# Tuning a nanobody against the Fibrobacter HicA toxin

Target, the HicA toxin of a Fibrobacter toxin-antitoxin system: MFYFSKNREINDFCNELVNSHLWEYSRRGKHISIKRTIKETTLNLTVPTTPSDPDAALRFRNKYRRLIRQYLIDNNIISA

Starting nanobody (VHH): QVQLVETGGGLVQAGGSLRLSCATSGFEIFDFPMGWYRQAPGKERELVASIRRRGTADYADSVKGRFTISRDNAKNTISLEMNSLKPDDTAVYYCNIILARGMTLDNWGQGTQVTVSS

The two are predicted to dock like this:
Amino acid sequence: MFYFSKNREINDFCNELVNSHLWEYSRRGKHISIKRTIKETTLNLTVPTTPSDPDAALRFRNKYRRLIRQYLIDNNIISA
Amino acid sequence: QVQLVETGGGLVQAGGSLRLSCATSGFEIFDFPMGWYRQAPGKERELVASIRRRGTADYADSVKGRFTISRDNAKNTISLEMNSLKPDDTAVYYCNIILARGMTLDNWGQGTQVTVSS
């Protein structure tokens, strides 16, 4: 179990992804990310550690979905 | 655009069996967990079975012991073997890529209708 964010929903979401063994916790200084390497592509998503807005968890989950969707498009797995 | 193609549905009597298939062209299914979902009229779409990259499967309580999800690497397909079917299993069945718990791609196929008569 890693610390990702003061926002509990974001923290739980990121820990579920890491616990799946598909994603990794990554830290560079104060910046915390989730990372995943698929073949030769590294997917990286910076985690908001102290978000103050009420929709932060929703926006983070949407960024995650867009990141995966773009990867799938770039690799001709789905169409834009 | 439809990215996943579901086949294998039909009309069967209670106690019968069906095998559904989910196929795509042009991608390897092993990079992501996959799930079978179903939606009965007037109900929300629900996850009935999932399979992880390494083949570990999970099932909804309502289908446990009756349904089996599997991967076929040679055919690049995900299958759902359904045994001991009940009228309550009547639904349109869909497959999708699981991005996280409770999250799939926003695009769904047309699905395949399963109708179980008494």

The site includes two helical stretches of the target, one carrying Phe13 and Glu16, the other running from Arg61 to Leu72. Beside them lie strand residues Arg36 and Ile38, and loops around His21, Lys39 and Ile77. The nanobody's CDR3 lies against the helices, CDR1 reaches the strand and Ile77, and CDR2 meets Leu22. Numbering is sequential along each chain, not an antibody scheme.

All structures and binding outcomes here are model predictions, not measurements. Each trial mutates the running best and is compared with it.

## Trial 1: R52H

Arg52, in CDR2, only grazes the target's Ser20. With histidine there, the modelled interaction is essentially unchanged. His52 finds no steady partner, suggesting that the original contact contributes little. Arginine stays.

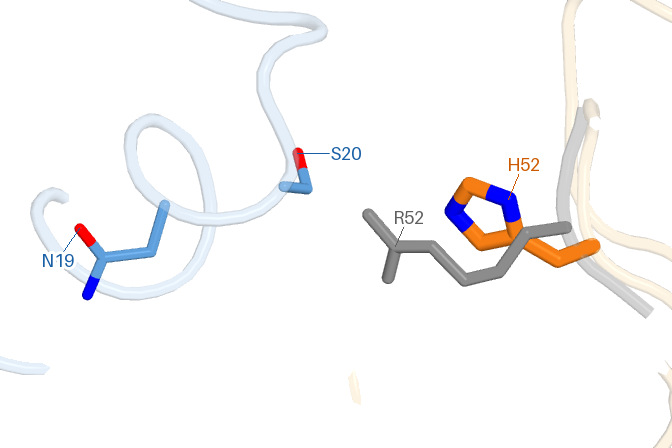
R52H near target Asn19 and Ser20, with the old side chain gray, the new one orange and target residues blue. In every panel, a dashed line is a polar contact in that particular model; only those that persist from model to model count as bonds in the text.

## Trial 2: R101G

Arg101, in CDR3, lies against the target's Glu16 and forms a salt bridge with it. The modelled interaction gets much weaker, and no reliable pose emerges. Glycine removes both packing and charge, and may also loosen the loop.

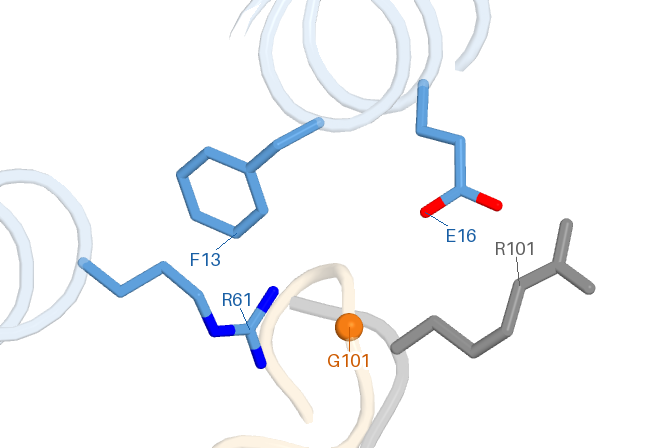
R101G overlaid on the earlier pose, with target Phe13, Glu16 and Arg61.

## Trial 3: F32L+D106Y

Phe32 of CDR1 sits against the target's Ile38, Ile68, Tyr71 and Leu72, while Asp106 of CDR3 pairs with target Arg65. Together the mutations weaken the modelled interaction.

The pose shifts: Leu32 loses steady contact, Tyr106 only brushes target Arg65 and Ile78, and the nanobody's Phe30 replaces Asp31 against target Ile38. Either the lost aromatic packing or the lost salt bridge could be responsible.

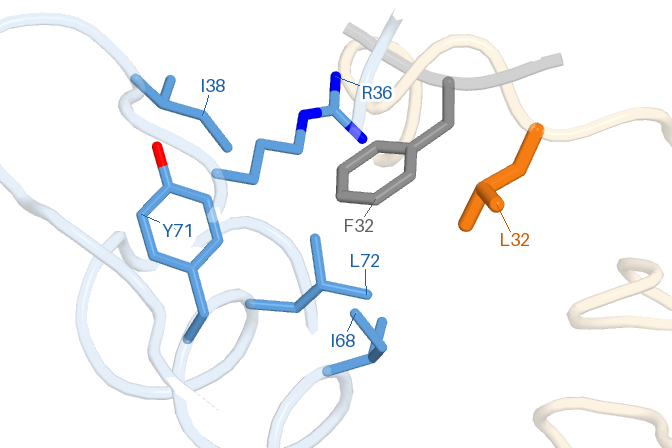
F32L with target Arg36, Ile38, Ile68, Tyr71 and Leu72.

## Trial 4: R101L

Leucine now replaces Arg101, the partner of target Glu16. The modelled interaction weakens, though less than with glycine. Leu101 makes a backbone hydrogen bond to Glu16 but loses the packing and salt bridge. Some bulk apparently helps, and arginine's length or charge helps further.

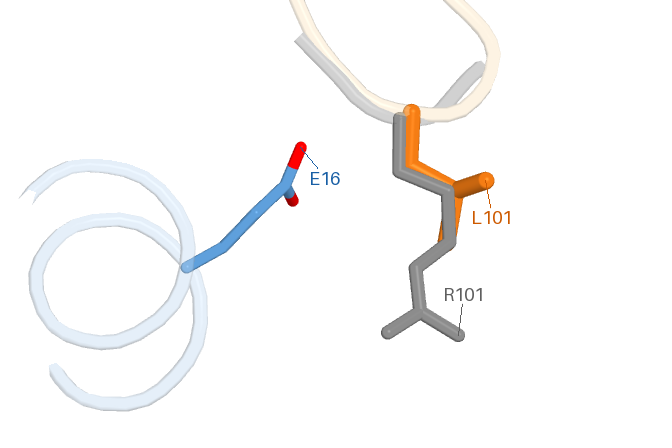
R101L beside target Glu16.

## Trial 5: F27K

Phe27, in CDR1, rests on the target's Ile77. Lysine leaves the modelled interaction about as strong as before and is not kept. It packs against target Asn76 instead, so this spot seems not to require a ring. The nanobody's Arg101 also trades its salt bridge with target Glu16 for a backbone hydrogen bond, hinting that charge pairing is not its whole contribution.

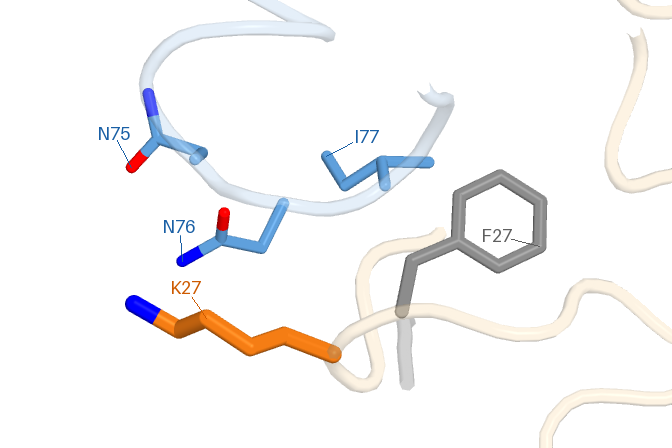
F27K with target Asn75, Asn76 and Ile77.

## Trial 6: M103D

Met103 of CDR3 nestles among the target's Phe13, Arg61, Tyr64 and Arg65. Aspartate makes the modelled interaction far weaker, leaving no dependable pose. Despite the arginines, this pocket probably presents mostly aromatic rings and aliphatic stems, a poor home for a short carboxylate.

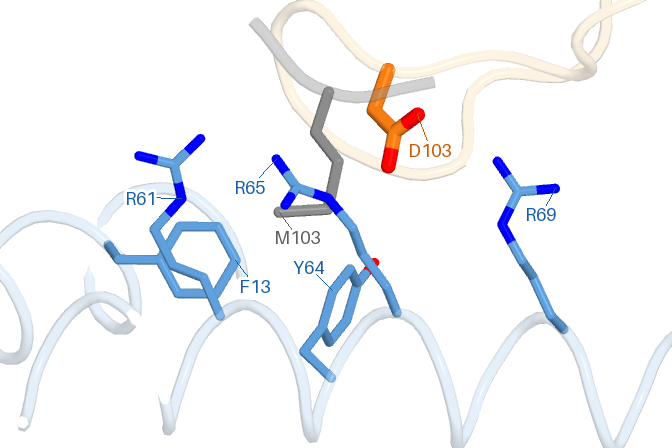
M103D among target Phe13, Arg61, Tyr64, Arg65 and Arg69.

## Trial 7: F30E

Phe30, in CDR1, has no steady contact with the target. The modelled interaction gets stronger, and F30E enters the running best.

Glu30 has no steady partner either. Elsewhere, the nanobody's Gln1 gains a main-chain hydrogen bond with target Asn76, and Arg101 a backbone hydrogen bond to target Arg61, while its Phe32 and Met103 lose some packing. The effect looks indirect, and the contacts do not clearly explain it.

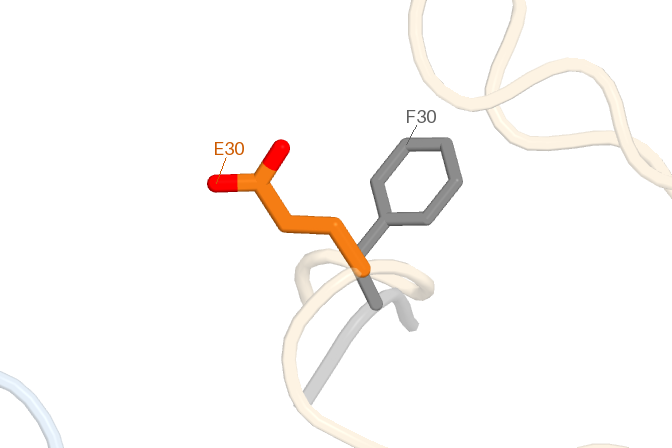
F30E, with no target residue close enough to draw.

## Trial 8: M103Q

In the running best, Met103 lies against target Arg61, Tyr64 and Arg65. With glutamine, the modelled interaction weakens sharply and the pose becomes uncertain. Glutamine is neutral and about methionine's length, so together with the aspartate result this suggests that the pocket needs a nonpolar side chain.

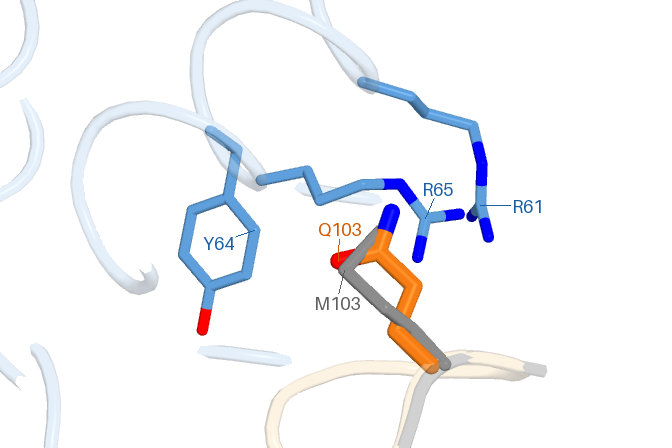
M103Q overlaid on the earlier pose, with target Arg61, Tyr64 and Arg65.

## Trial 9: A100G

Ala100 of CDR3 tucks its methyl against the target's Phe13 and Tyr64. Removing it greatly weakens the modelled interaction, and no trustworthy pose remains. The methyl probably fills a snug space by the rings, and glycine's flexibility may add to the cost.

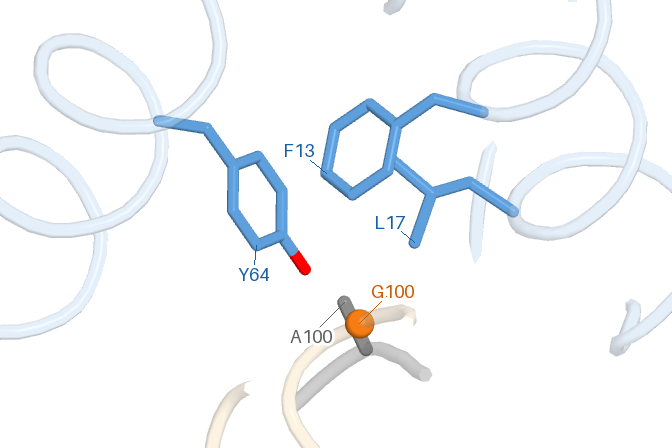
A100G with target Phe13, Leu17 and Tyr64.

## Trial 10: E28D

Glu28, in CDR1, forms a salt bridge with the target's Lys39. Shortening it strengthens the modelled interaction, and E28D is carried forward.

Asp28 keeps the bridge. The nanobody's Phe32 gains packing on target Ile38, and Arg101 on target Glu16, while its Pro33 leaves target Leu22. The shorter acid may hold the same charge pair with the loops better seated.

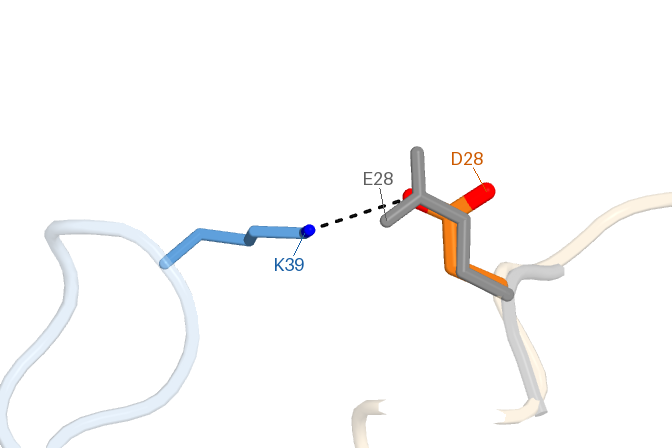
E28D beside target Lys39.

## Trial 11: R54T

Arg54 of CDR2 just skims the target's Leu22. Threonine makes no appreciable difference to the modelled interaction and is not adopted. It has no steady contact, consistent with a peripheral position.

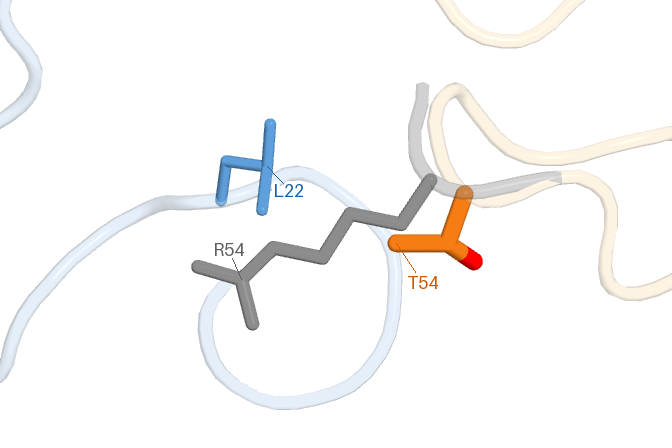
R54T near target Leu22.

## Trial 12: G26L

Gly26, at the start of CDR1, lightly touches the target's Asn76 and Ile77. The modelled interaction becomes much weaker with leucine.

Leu26 makes no closer contact, and the nanobody's Gln1 loses its hydrogen bonds to target Asn76 and Ser79. The added bulk may displace the N-terminus, or the loop may need a backbone conformation that favors glycine.

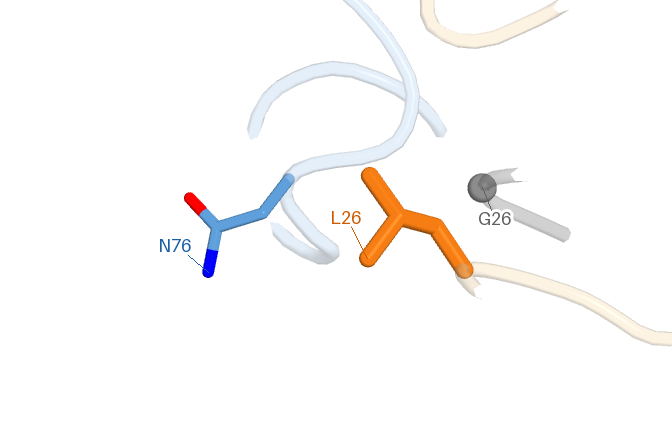
G26L beside target Asn76.

## Trial 13: F27L+P33D+I98P

Phe27 contacts target Ile77. Pro33 of CDR1 and Ile98 of CDR3 both rest on target His21, with Ile98 adding a backbone hydrogen bond. This combination gives a weaker modelled interaction.

Leu27 keeps its contact, but Asp33 merely grazes target Ser20 and Leu22, and Pro98, which lacks a backbone NH, loses steady contact. The nanobody's Arg101 also loses its packing and salt bridge with target Glu16. Releasing His21 is a plausible cause, though no mutation is isolated.

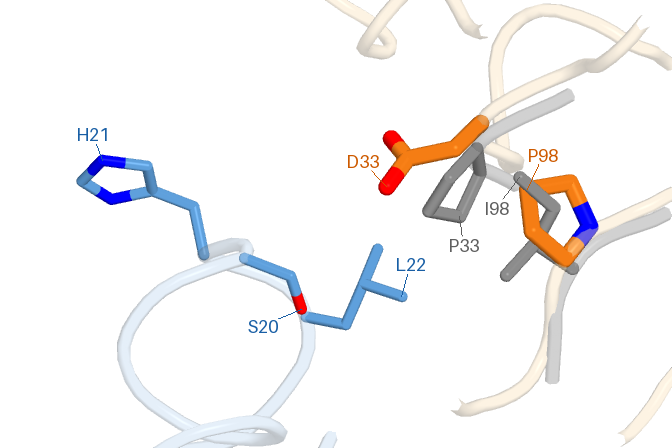
P33D and I98P with target Ser20, His21 and Leu22.

## Trial 14: D28N+R53D+T104I

Asp28 pairs with target Lys39. Arg53 of CDR2 lies on target Leu22, near the like-charged Arg36, and Thr104 of CDR3 brushes target Arg65. The modelled interaction is far weaker.

Asp53 still contacts Leu22 and Ile104 makes a backbone hydrogen bond to Arg65, but Asn28 has no steady partner. The nanobody's Glu30, which by now also pairs with Lys39, loses that bridge, and its Asp31 leaves target Ile38. CDR1's loosened hold may explain the drop, but the mutations cannot be separated.

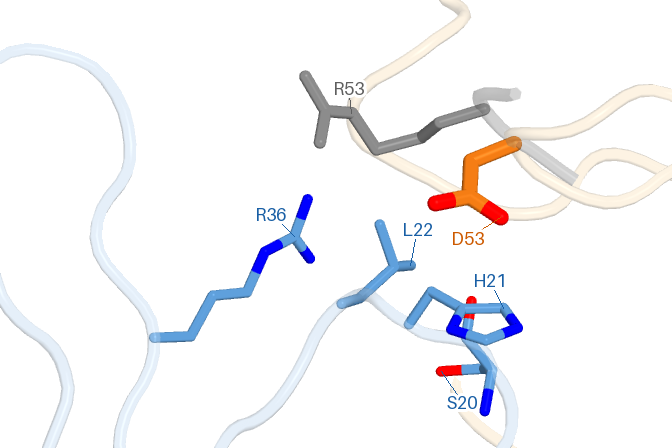
R53D with target Ser20, His21, Leu22 and Arg36.

## Trial 15: R53G+R54Y

Arg53 leans on target Leu22 close to Arg36, and Arg54 only skims Leu22. Replacing both makes the modelled interaction stronger, and the pair joins the running best.

Neither new residue touches the target steadily, but the nanobody's Phe32 gains packing on target Leu72, and Met103 on target Arg61. Less positive charge near Arg36 could help, although neither mutation can be credited alone.

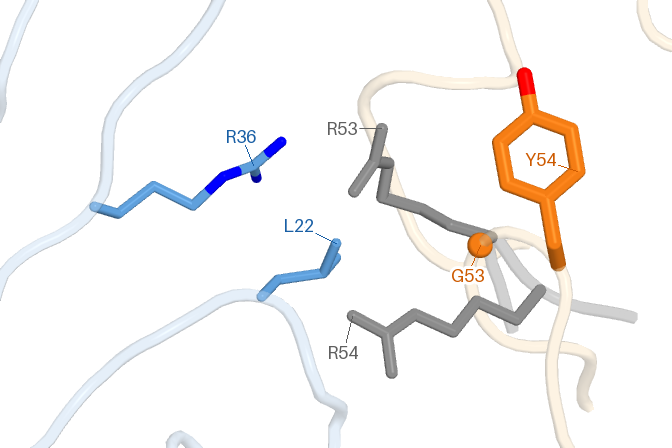
R53G and R54Y near target Leu22 and Arg36.

## Trial 16: E30F+G53R+T104P

Glu30 pairs with target Lys39, Gly53 has no steady contact, and Thr104 brushes target Arg65. Two of these mutations restore starting residues. The modelled interaction strengthens, and all three are kept.

Phe30 grazes target Leu22, and Arg53 packs on it again, still near Arg36. Pro104 has no steady contact, but its neighbor Leu105 gains packing on target Ile78. Proline may brace CDR3, though this is not tested alone. Evidently neither Glu30 nor the removal of Arg53 is essential.

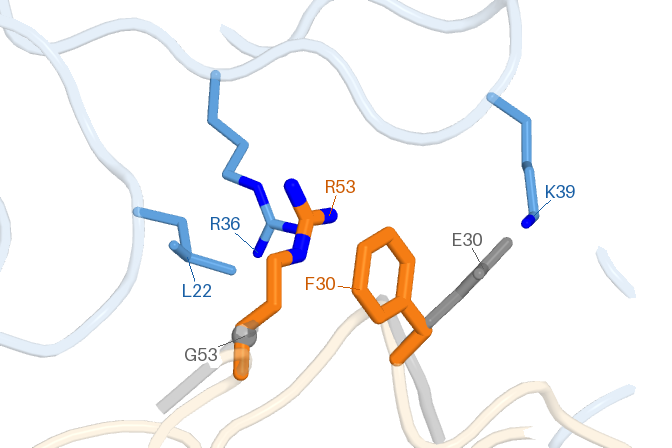
G53R and E30F with target Leu22, Arg36 and Lys39.

## Trial 17: L105R

Leu105 of CDR3 rests against the target's Ile78. Arginine weakens the modelled interaction drastically, and the model finds no convincing pose. A charged group is probably unwelcome on this hydrophobic patch.

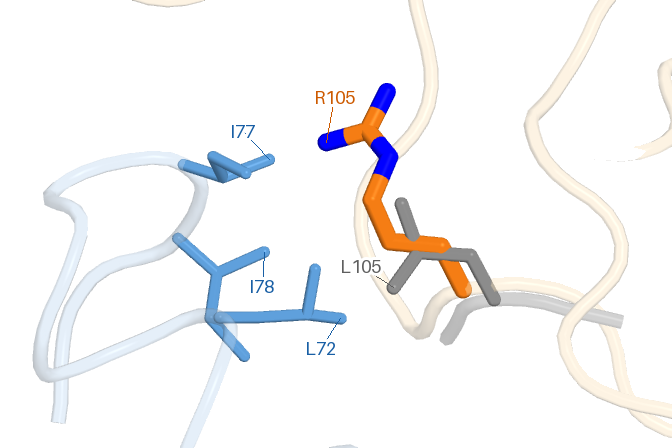
L105R with target Leu72, Ile77 and Ile78.

## The resulting design

The overall best is the design from trial 16, which differs from the start by E28D+R54Y+T104P. Its modelled interaction is far stronger than the starting one, and its interface is confidently predicted.

Final nanobody: QVQLVETGGGLVQAGGSLRLSCATSGFDIFDFPMGWYRQAPGKERELVASIRRYGTADYADSVKGRFTISRDNAKNTISLEMNSLKPDDTAVYYCNIILARGMPLDNWGQGTQVTVSS

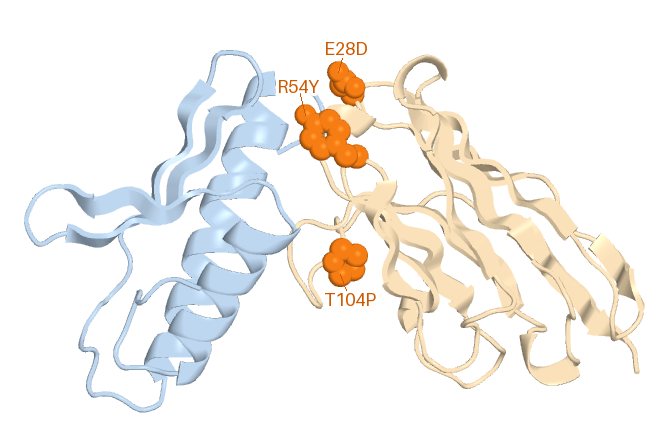
The final complex, with the target pale blue, the nanobody pale orange and side chains that differ from the start as orange spheres.

## What this target wants from a binder

The predictions favor a largely nonpolar CDR3 against the target's helices: Ala100's methyl on Phe13 and Tyr64, Met103 against those rings and Arg65, and Leu105 on Ile78. At position 101, arginine is preferred alongside target Glu16, even though the final model shows packing there without a salt bridge.

In CDR1, they favor glycine at 26 and a short acid at 28 facing target Lys39. With less certainty, since the evidence comes from combined mutations, they support keeping Phe32 on target Ile38 and Leu72, and Pro33 and Ile98 on target His21. Nanobody positions 27, 30, 52 and 54 appear more tolerant.

The changes predicted to be most clearly worth avoiding are polar or charged replacements for Met103, arginine at 105, glycine at 100 or 101, and bulk at 26.